The target is a bacterial DUF35 domain-containing protein.

Target sequence: MTSAVEPRFYTQTWDLSYRHALGDTTSRFLAGLAEQRILGRRCPSCERVIVPARSFCDRDHTATSDWVEVATAGVVEMFTIVHEAFRGLPDPPYALAYATLDGADTALVGYVRGLDLTDLPSAVASLAVGNRVRVAFSDTPTGTAADYWFEPA

Starting minibinder sequence: GPSPKMYVLTGEASEKALAAALLIPLQMLQLKLGEEFSPDEQREILEEFAKKKPFFYGQFADGDKVDFEIDPELADKVVEEALEILNS

Folding the sequences together gives this model.
């Protein structure tokens, strides 16, 4: 008795036997985090600096080219405080934000620390759209997306 | 005490707000795994998230607050809206 539509993407994600190799673009973005740098890539057609760095421009359907370092501060575009557990994501509650870092033309997703999530009105006010955030980096980088987070500025 | 349902969206922002709320954890998962999910994979993940009836707090650029549970009747429409945002 087998379902043909099991959530195979989560199974592959958790199965060490099938771990995918990182692409060159993602690998360099993650390596930049260990140097406390946020690296994006430029689309040669529309000139947008895409952060996190991607090998492909979704607007123009072209390969990205130049590497561009952007600032480690920016503006909240959107945020959520998540109260539901999902496989592959932390135990709730936690905060996520999209922020456009100065010099970037796309938003970077990241966890937000430095909030008291037991005081929801205060946490919401800290992350109000338009507010500034800064990027903090791990002192013990692991080469993964856990190496950075946002903090209210 | 305060609960997710105390912060209710009003007006037309509700479906866009629901779609945006689903996209944030999807994009974090993509970055965490180092993968660029295909459109079909994105749909499957978003459908799973929507079926779990998540509660979210959030705010959009216009200051609208998001505190909602996805009605099962809206799940398919919300997923389609999220996919449209990703491809715009």
């Amino acid at each position: 008795m087998t379902s043909a539509v099991e959530p195979r993407f989560y199974t592959q994600t958790w199965d060490l036997s099938y771990r995918h190799a990182l692409g060159d673009t993602t690998s360099r973005f993650l390596a930049g985090l260990a140097e406390q740098r946020i690296l994006g890539r430029r689309c040669p057609s529309c000139e947008r600096v895409i952060v996190p760095a991607r090998s492909f421009c979704d607007r123009d359907h072209t390969a990205t080219s130049d590497w561009v370092e952007v600032a480690t501060a920016g503006v909240v575009e959107m945020f959520t405080i998540v109260h539901e557990a999902f496989r592959g994501l932390p135990d709730p509650p936690y905060a996520l934000a999209y922020a456009t870092l100065d010099g970037a033309d796309t938003a970077l997703v990241g966890y937000v620390r430095g909030l008291d999530l037991t005081d929801l009105p205060s946490a919401v006010a800290s992350l109000a759209v338009g507010n500034r955030v800064r990027v903090a980096f791990s002192d013990t980088p692991t080469g993964t997306a856990a190496d950075y987070w946002f903090e209210p500025a | 005490g305060p609960s997710p349902k105390m912060y209710v969206l009003t007006g037309e922002a509700s479906e866009k707000a629901l779609a945006a709320a689903l996209l944030i954890p999807l994009q974090m998962l993509q970055l965490k795994l180092g993968e660029e999910f295909s459109p079909d994979e994105q749909r499957e993940i978003l459908e799973e998230f929507a079926k779990k009836k998540p509660f979210f707090y959030g705010q959009f650029a216009d200051g609208d607050k998001v505190d909602f549970e996805i009605d099962p009747e809206l799940a398919d429409k919300v997923v389609e809206e999220a996919l449209e945002i990703l491809n715009s």

Every structure and outcome here is a computed prediction about the interface, and none has been measured in a lab.

What happens with tyrosine in place of the binder's Gln27, leucine in place of Lys32 and threonine in place of Tyr57? In the first helix, Gln27 rests on target Tyr98 and Val109, and Lys32 hydrogen-bonds to the backbone of target Gly88. Tyr57, in the first strand, makes backbone hydrogen bonds to target Thr80 and Ile81. The variant is predicted to be deleterious against the starting design, which remains the reference. No reliable binding arrangement emerges, and no single mutation can be blamed.

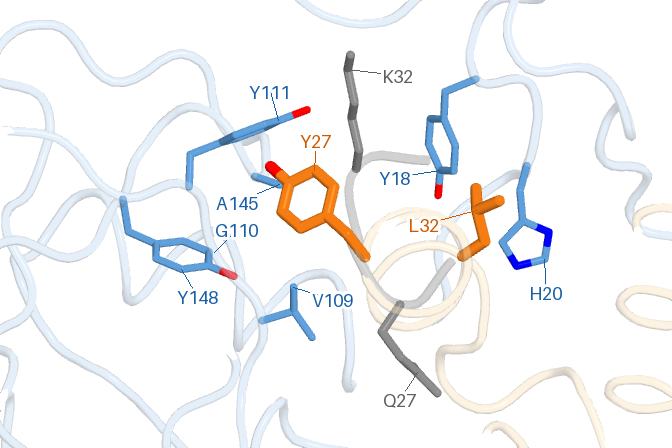
Tyrosine in place of Gln27 and leucine in place of Lys32, with old side chains gray, new ones orange and target residues, including Val109 and Tyr111, blue. Dashes in these pictures mark polar contacts in a single prediction; the text goes by what most predictions agree on, which may be fewer bonds.

What about tyrosine in place of Gln27 together with alanine in place of Phe49? The binder's Phe49, in the second helix, lies against target Phe86. This pair is predicted to be deleterious, and its placement is uncertain. Tyrosine may be too bulky beside target Tyr98 and Val109, though losing the Phe49 ring could also matter.

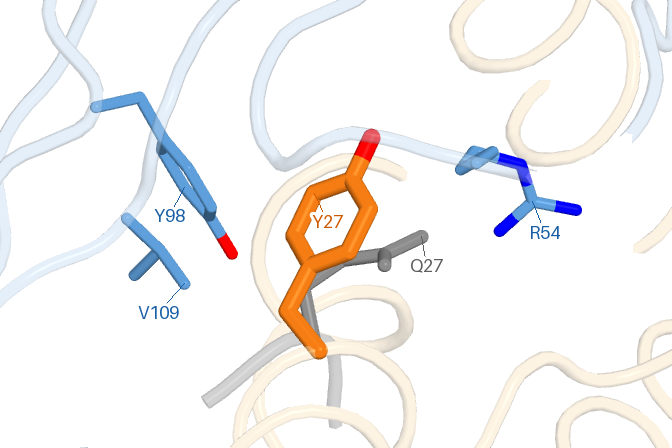
Tyrosine in place of Gln27, with target Arg54, Tyr98 and Val109.

How does leucine in place of Ile24 fare? This first-helix isoleucine sits on target Met78, Phe79, Thr80, Leu96 and Tyr98. The mutation is predicted to be beneficial, and the variant becomes the reference. Leucine keeps those neighbors and adds target Ala97, while binder Glu36 comes against target Arg54. Branching farther from the backbone probably fits this largely hydrophobic patch better, and leucine also tends to suit helices.

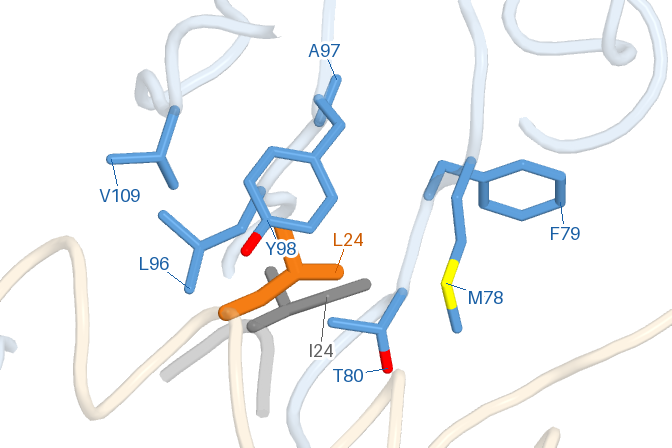
Leucine in place of Ile24, with target Met78, Thr80, Leu96, Ala97 and Tyr98.

What follows from glutamine in place of Ala21, arginine in place of Leu24 and serine in place of Glu36? Ala21, in the first helix, grazes target Met78, Leu24 fills the patch just described, and the loop residue Glu36 meets target Arg54 and Ser55. The combination is predicted to be strongly deleterious, with no dependable fit. Burying a charge at position 24 is the likeliest cause, although the other mutations may contribute.

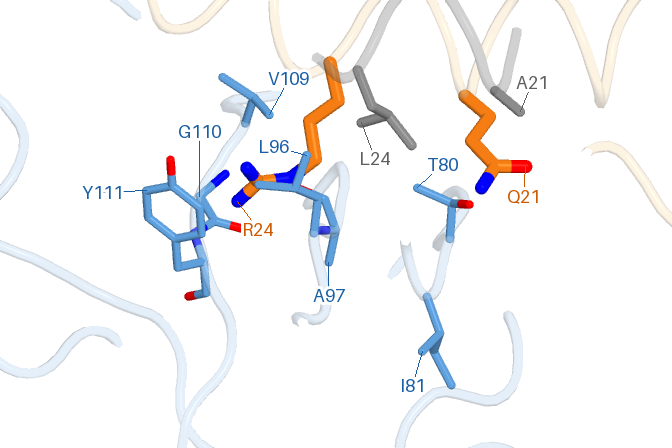
Arginine in place of Leu24 and glutamine in place of Ala21, overlaid on the reference pose with target Thr80, Leu96 and Val109.

How does the first helix respond to phenylalanine in place of Pro25 and tryptophan in place of Gln30? Pro25 brushes target Leu89 and Leu96, and Gln30 only just reaches target Arg54. The variant is predicted to be strongly deleterious. It cannot be placed with confidence, perhaps because there is too little room for one or both large rings.

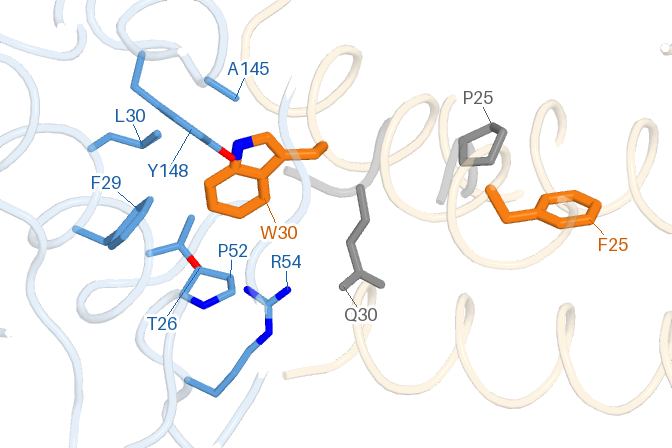
Tryptophan in place of Gln30 and phenylalanine in place of Pro25, with target Phe29, Pro52 and Arg54.

What comes of glutamate in place of Pro4, tyrosine in place of Met28 and glutamate in place of Leu33? Pro4, in a loop, touches target His83. In the first helix, Met28 covers target Leu89, Leu96, Val109 and Tyr111, while Leu33 has no consistent partner. The set is predicted to be neutral and is not kept. The binder shifts, Tyr28 trades target Leu89 for Gly110, and neither glutamate finds a lasting contact. Position 28 seems to tolerate another large, mostly nonpolar side chain.

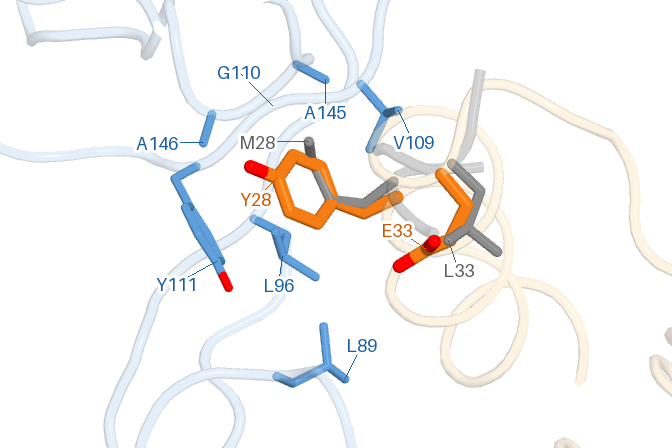
Tyrosine in place of Met28 and glutamate in place of Leu33, with target Leu96, Val109, Gly110 and Tyr111.

And alanine in place of Pro2, lysine in place of Phe55 and isoleucine in place of Tyr57? Pro2, in a loop, has no regular contact. In the strand, Phe55 pairs backbones with target His83 and leans on it, while Tyr57 does the same with target Ile81 and also touches Val124. Together they are predicted to be beneficial, and all three enter the reference. The pairing survives a shift in pose, Ile57 meets target Leu120, and binder Glu36 forms a salt bridge with target Arg54. The new seating may help, but this variant cannot apportion the credit.

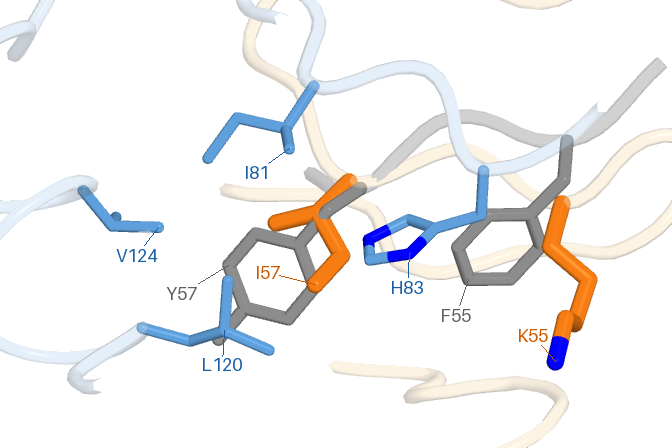
Isoleucine in place of Tyr57 and lysine in place of Phe55, with target Ile81, His83, Leu120 and Val124.

What is the effect of isoleucine in place of Ala20, methionine in place of Leu24 and tyrosine in place of Lys52? Ala20 touches target Met78 a helical turn from Leu24, and Lys52, in the second helix, contacts target Glu84 and the Ala85 backbone. The variant is predicted to be strongly deleterious. The binder moves, Met24 lacks leucine's contacts with target Met78 and Phe79, Tyr52 turns to target Thr13, and the salt bridge to target Arg54 disappears. Several losses probably add up.

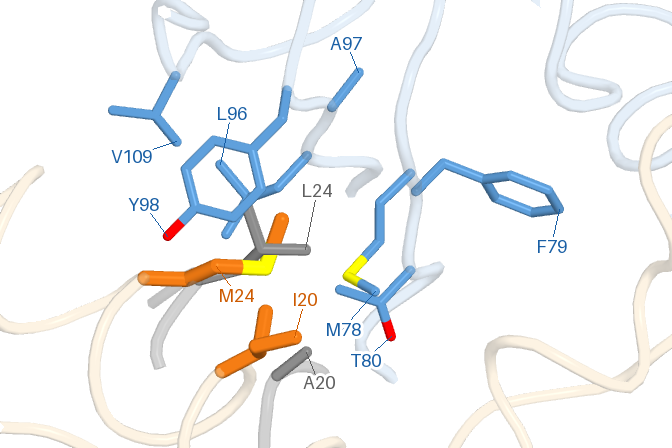
Methionine in place of Leu24 and isoleucine in place of Ala20, with target Met78, Phe79, Leu96 and Tyr98.

What does glutamine in place of Lys55 do? This strand lysine engages target His83 through its backbone. The mutation is predicted to be deleterious. That pairing persists, but the pose changes and binder Lys52 loses its hydrogen bond to target Ala85. The positive charge may be useful near target Glu84, though the contacts at position 55 do not explain the result.

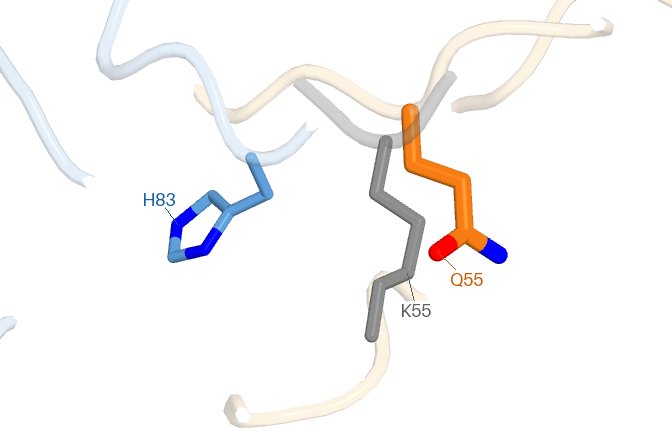
Glutamine in place of Lys55, with target His83.

How about aspartate in place of Leu29? From the first helix, Leu29 nestles against Phe86, Gly88 and Leu89 in a target loop. This single change is predicted to be strongly deleterious, leaving no well-defined complex. A short, charged side chain probably gives up the hydrophobic packing and is costly to shield from water.

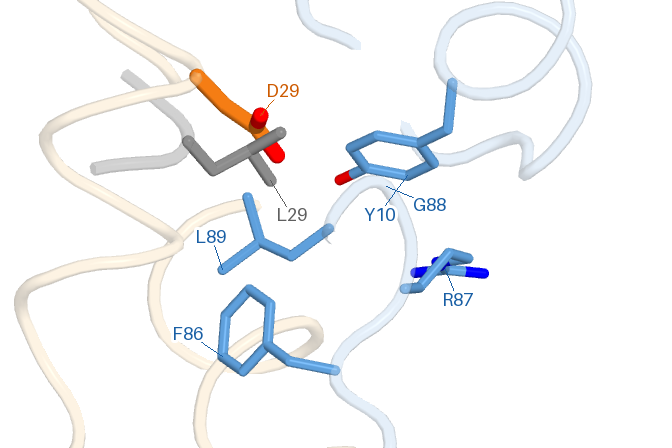
Aspartate in place of Leu29, overlaid on the reference pose with target Phe86, Gly88 and Leu89.

Where do glutamine in place of Leu24, aspartate in place of Met28 and leucine in place of Glu41 lead? Leu24 and Met28 cover the target's sheet around Leu96, while Glu41, in the second helix, makes no stable contact. The trio is predicted to be strongly deleterious. The binder finds no convincing position, plausibly because polar groups now face a greasy surface.

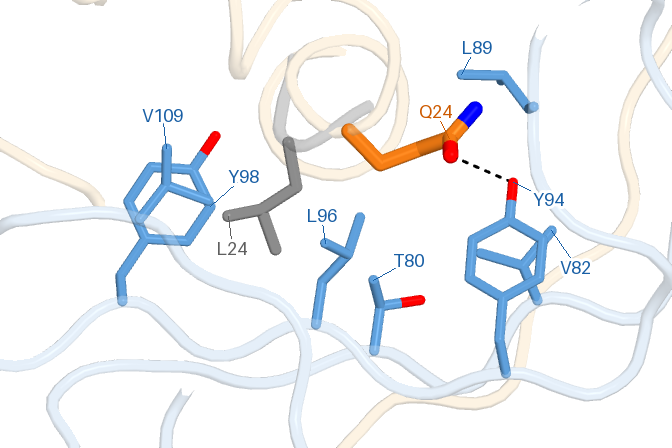
Glutamine in place of Leu24, with target Thr80, Leu96, Tyr98 and Val109.

What changes with leucine in place of Glu35, arginine in place of Lys52 and serine in place of Phe56? The loop residue Glu35 hydrogen-bonds to target His20, Lys52 holds target Glu84 and Ala85, and Phe56, in the strand, rests on target Val82. The variant is predicted to be deleterious. In an altered pose, Leu35 has no firm partner and Arg52 only skims lysine's former neighbors. Ser56 hydrogen-bonds to target Thr80 and Ile81, which apparently does not repay the losses.

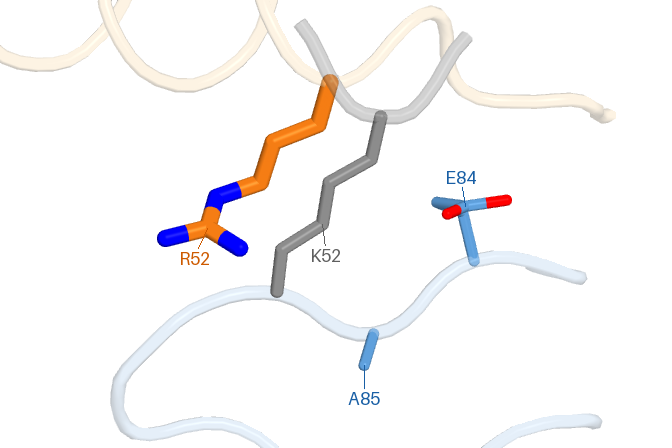
Arginine in place of Lys52, with target Glu84 and Ala85.

What if the strand has tyrosine in place of Ile57, as it does in the starting design? Ile57 pairs with the backbone of target Ile81 and touches target Leu120. The reversal is predicted to be deleterious, which isolates a preference for isoleucine. Tyrosine reaches more of the target, covering Ile81, Leu120 and Val124, but the binder shifts and its Leu29 loses target Leu89. A compact side chain that favors strands may seat the whole binder better.

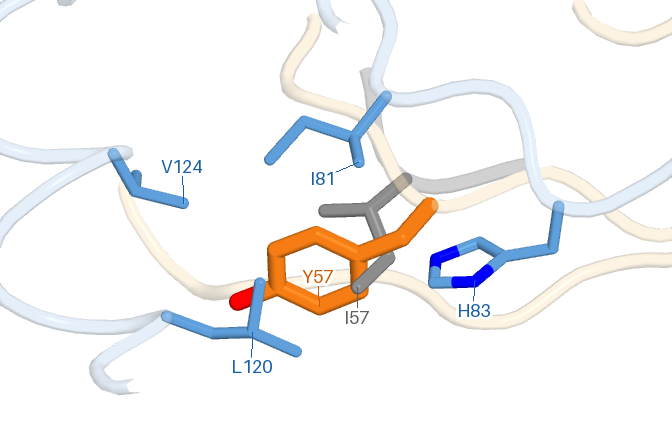
Tyrosine in place of Ile57, with target Ile81, His83, Leu120 and Val124.

How do serine in place of Gln27 and isoleucine in place of Lys65 perform? Gln27 hydrogen-bonds to target Tyr98, and Lys65, in a loop, lies on target Val124. The pair is predicted to be beneficial, and both are carried forward. Ser27 keeps the hydrogen bond and tucks against target Tyr98 and Val109, while Ile65 stays on Val124. A closer fit at 27, a more hydrophobic partner for the valine, or both could be responsible.

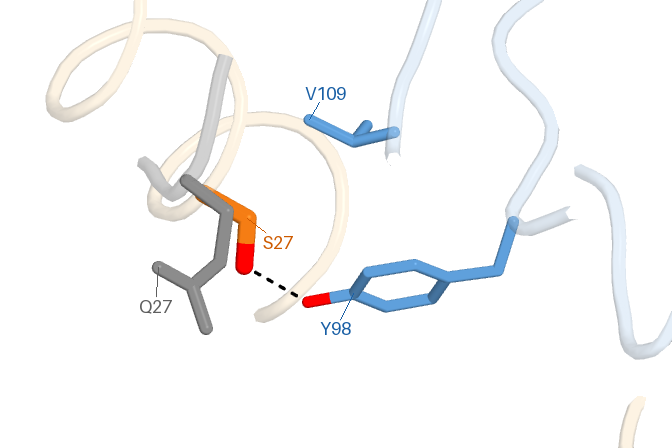
Serine in place of Gln27, with target Tyr98 and Val109.

What results from glutamine in place of Lys32, arginine in place of Glu35 and arginine in place of Asn87? Lys32 bonds to the backbone of target Gly88, Glu35 now only grazes target His20, and Asn87, in the third helix, has no persistent contact. This set is predicted to be beneficial and becomes the reference. Gln32 retains the Gly88 bond and adds both packing and a hydrogen bond with target Tyr111. Binder Arg35 merely brushes target Ser17 and Tyr18, and binder Arg87 remains unengaged, so Gln32 is the likeliest contributor, though it is not tested alone.

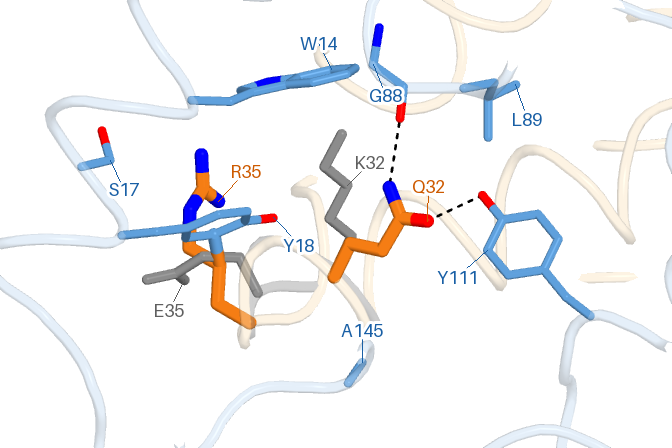
Glutamine in place of Lys32 and arginine in place of Glu35, with target Ser17, Tyr18, Gly88 and Tyr111.

What of glutamate in place of Asp40, alanine in place of Pro54 and proline in place of Ala61? Asp40, in the second helix, lacks a steady partner. In the loops flanking the strand, Pro54 rests on target Glu84 and Ala61 lightly touches target Glu77 and Met78. The variant is predicted to be deleterious. Pro61 settles on Met78 and Ala54 still meets Glu84, but binder Lys52 loses its salt bridge to that glutamate, possibly because the loop at 54 loosens.

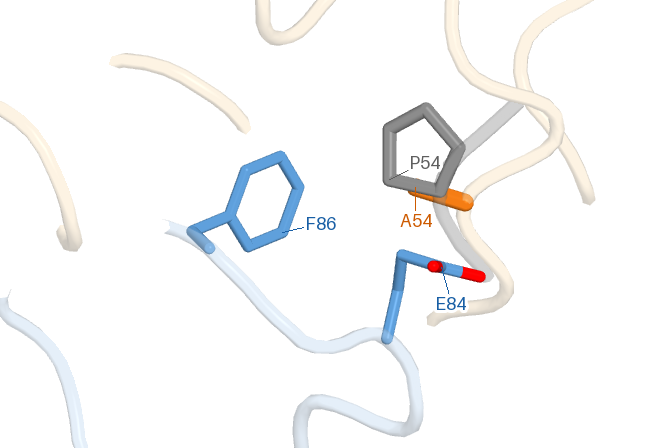
Alanine in place of Pro54, with target Glu84 and Phe86.

How does alanine in place of Pro54 behave alongside asparagine in place of Ala20? Pro54 sits against target Glu84, and Ala20 now makes only a glancing contact with target Met78. This pair is predicted to be deleterious. Asn20 packs against Met78 and Ala54 against Glu84, yet binder Lys52 again loses its salt bridge. The repetition suggests that proline's rigidity organizes this corner, although neither variant isolates it.

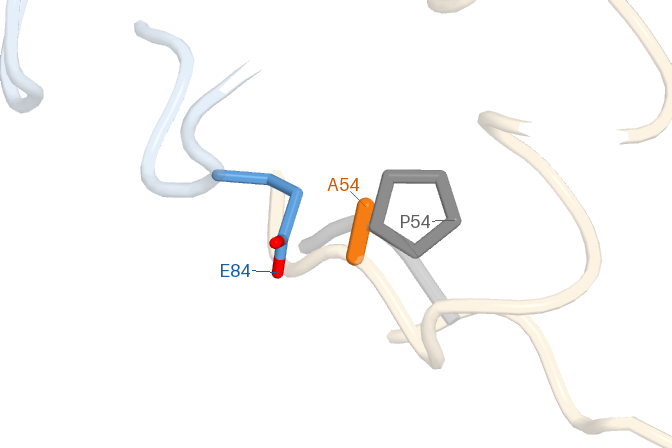
Alanine in place of Pro54, with target Glu84.

The best design overall carries alanine in place of Pro2, leucine in place of Ile24, serine in place of Gln27, glutamine in place of Lys32, arginine in place of Glu35, lysine in place of Phe55, isoleucine in place of Tyr57, isoleucine in place of Lys65 and arginine in place of Asn87. It is predicted to be far better than the start, with a confidently modelled interface.

Final sequence: GASPKMYVLTGEASEKALAAALLLPLSMLQLQLGREFSPDEQREILEEFAKKKPKFIGQFADGDIVDFEIDPELADKVVEEALEILRS

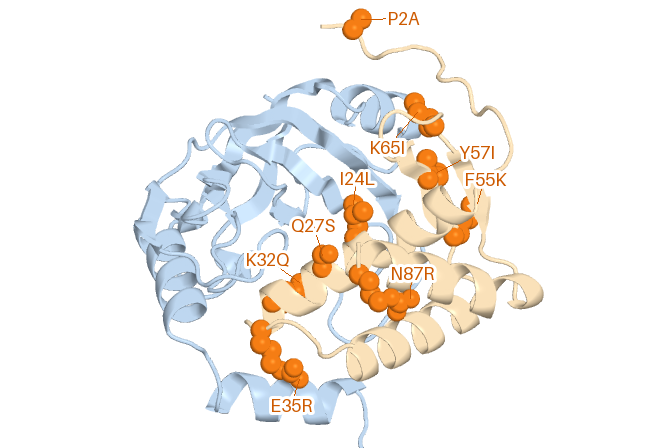
The whole final complex, with the target pale blue, the binder pale orange and side chains that differ from the start as orange spheres.

For this target, the predictions favor a helix with a hydrophobic face. Binder Leu24 fits the patch around target Met78, Leu96 and Tyr98, a large residue such as Met28 covers target Val109 and Tyr111, Leu29 meets the target's Phe86 loop, and Leu31 reaches target Pro52 and Tyr148. Beside these, the favored variants have uncharged hydrogen-bonding residues: a small serine at 27 for target Tyr98, and glutamine at 32 for target Gly88 and Tyr111.

They also favor a strand whose positions 55, 57 and 59 pair backbones with target His83, Ile81 and Phe79, with lysine preferred to glutamine at 55 and isoleucine to tyrosine at 57. The best design keeps its own Pro54 and Phe56, along with salt bridges from binder Glu36, Glu48 and Lys52 to target Arg54, Arg87 and Glu84, respectively.

The clearest change to avoid is aspartate at binder position 29. Combined mutations also argue, less directly, against polar or charged residues at 24, aspartate at 28, large rings at 25, 27 or 30, and replacing Lys52 or Pro54.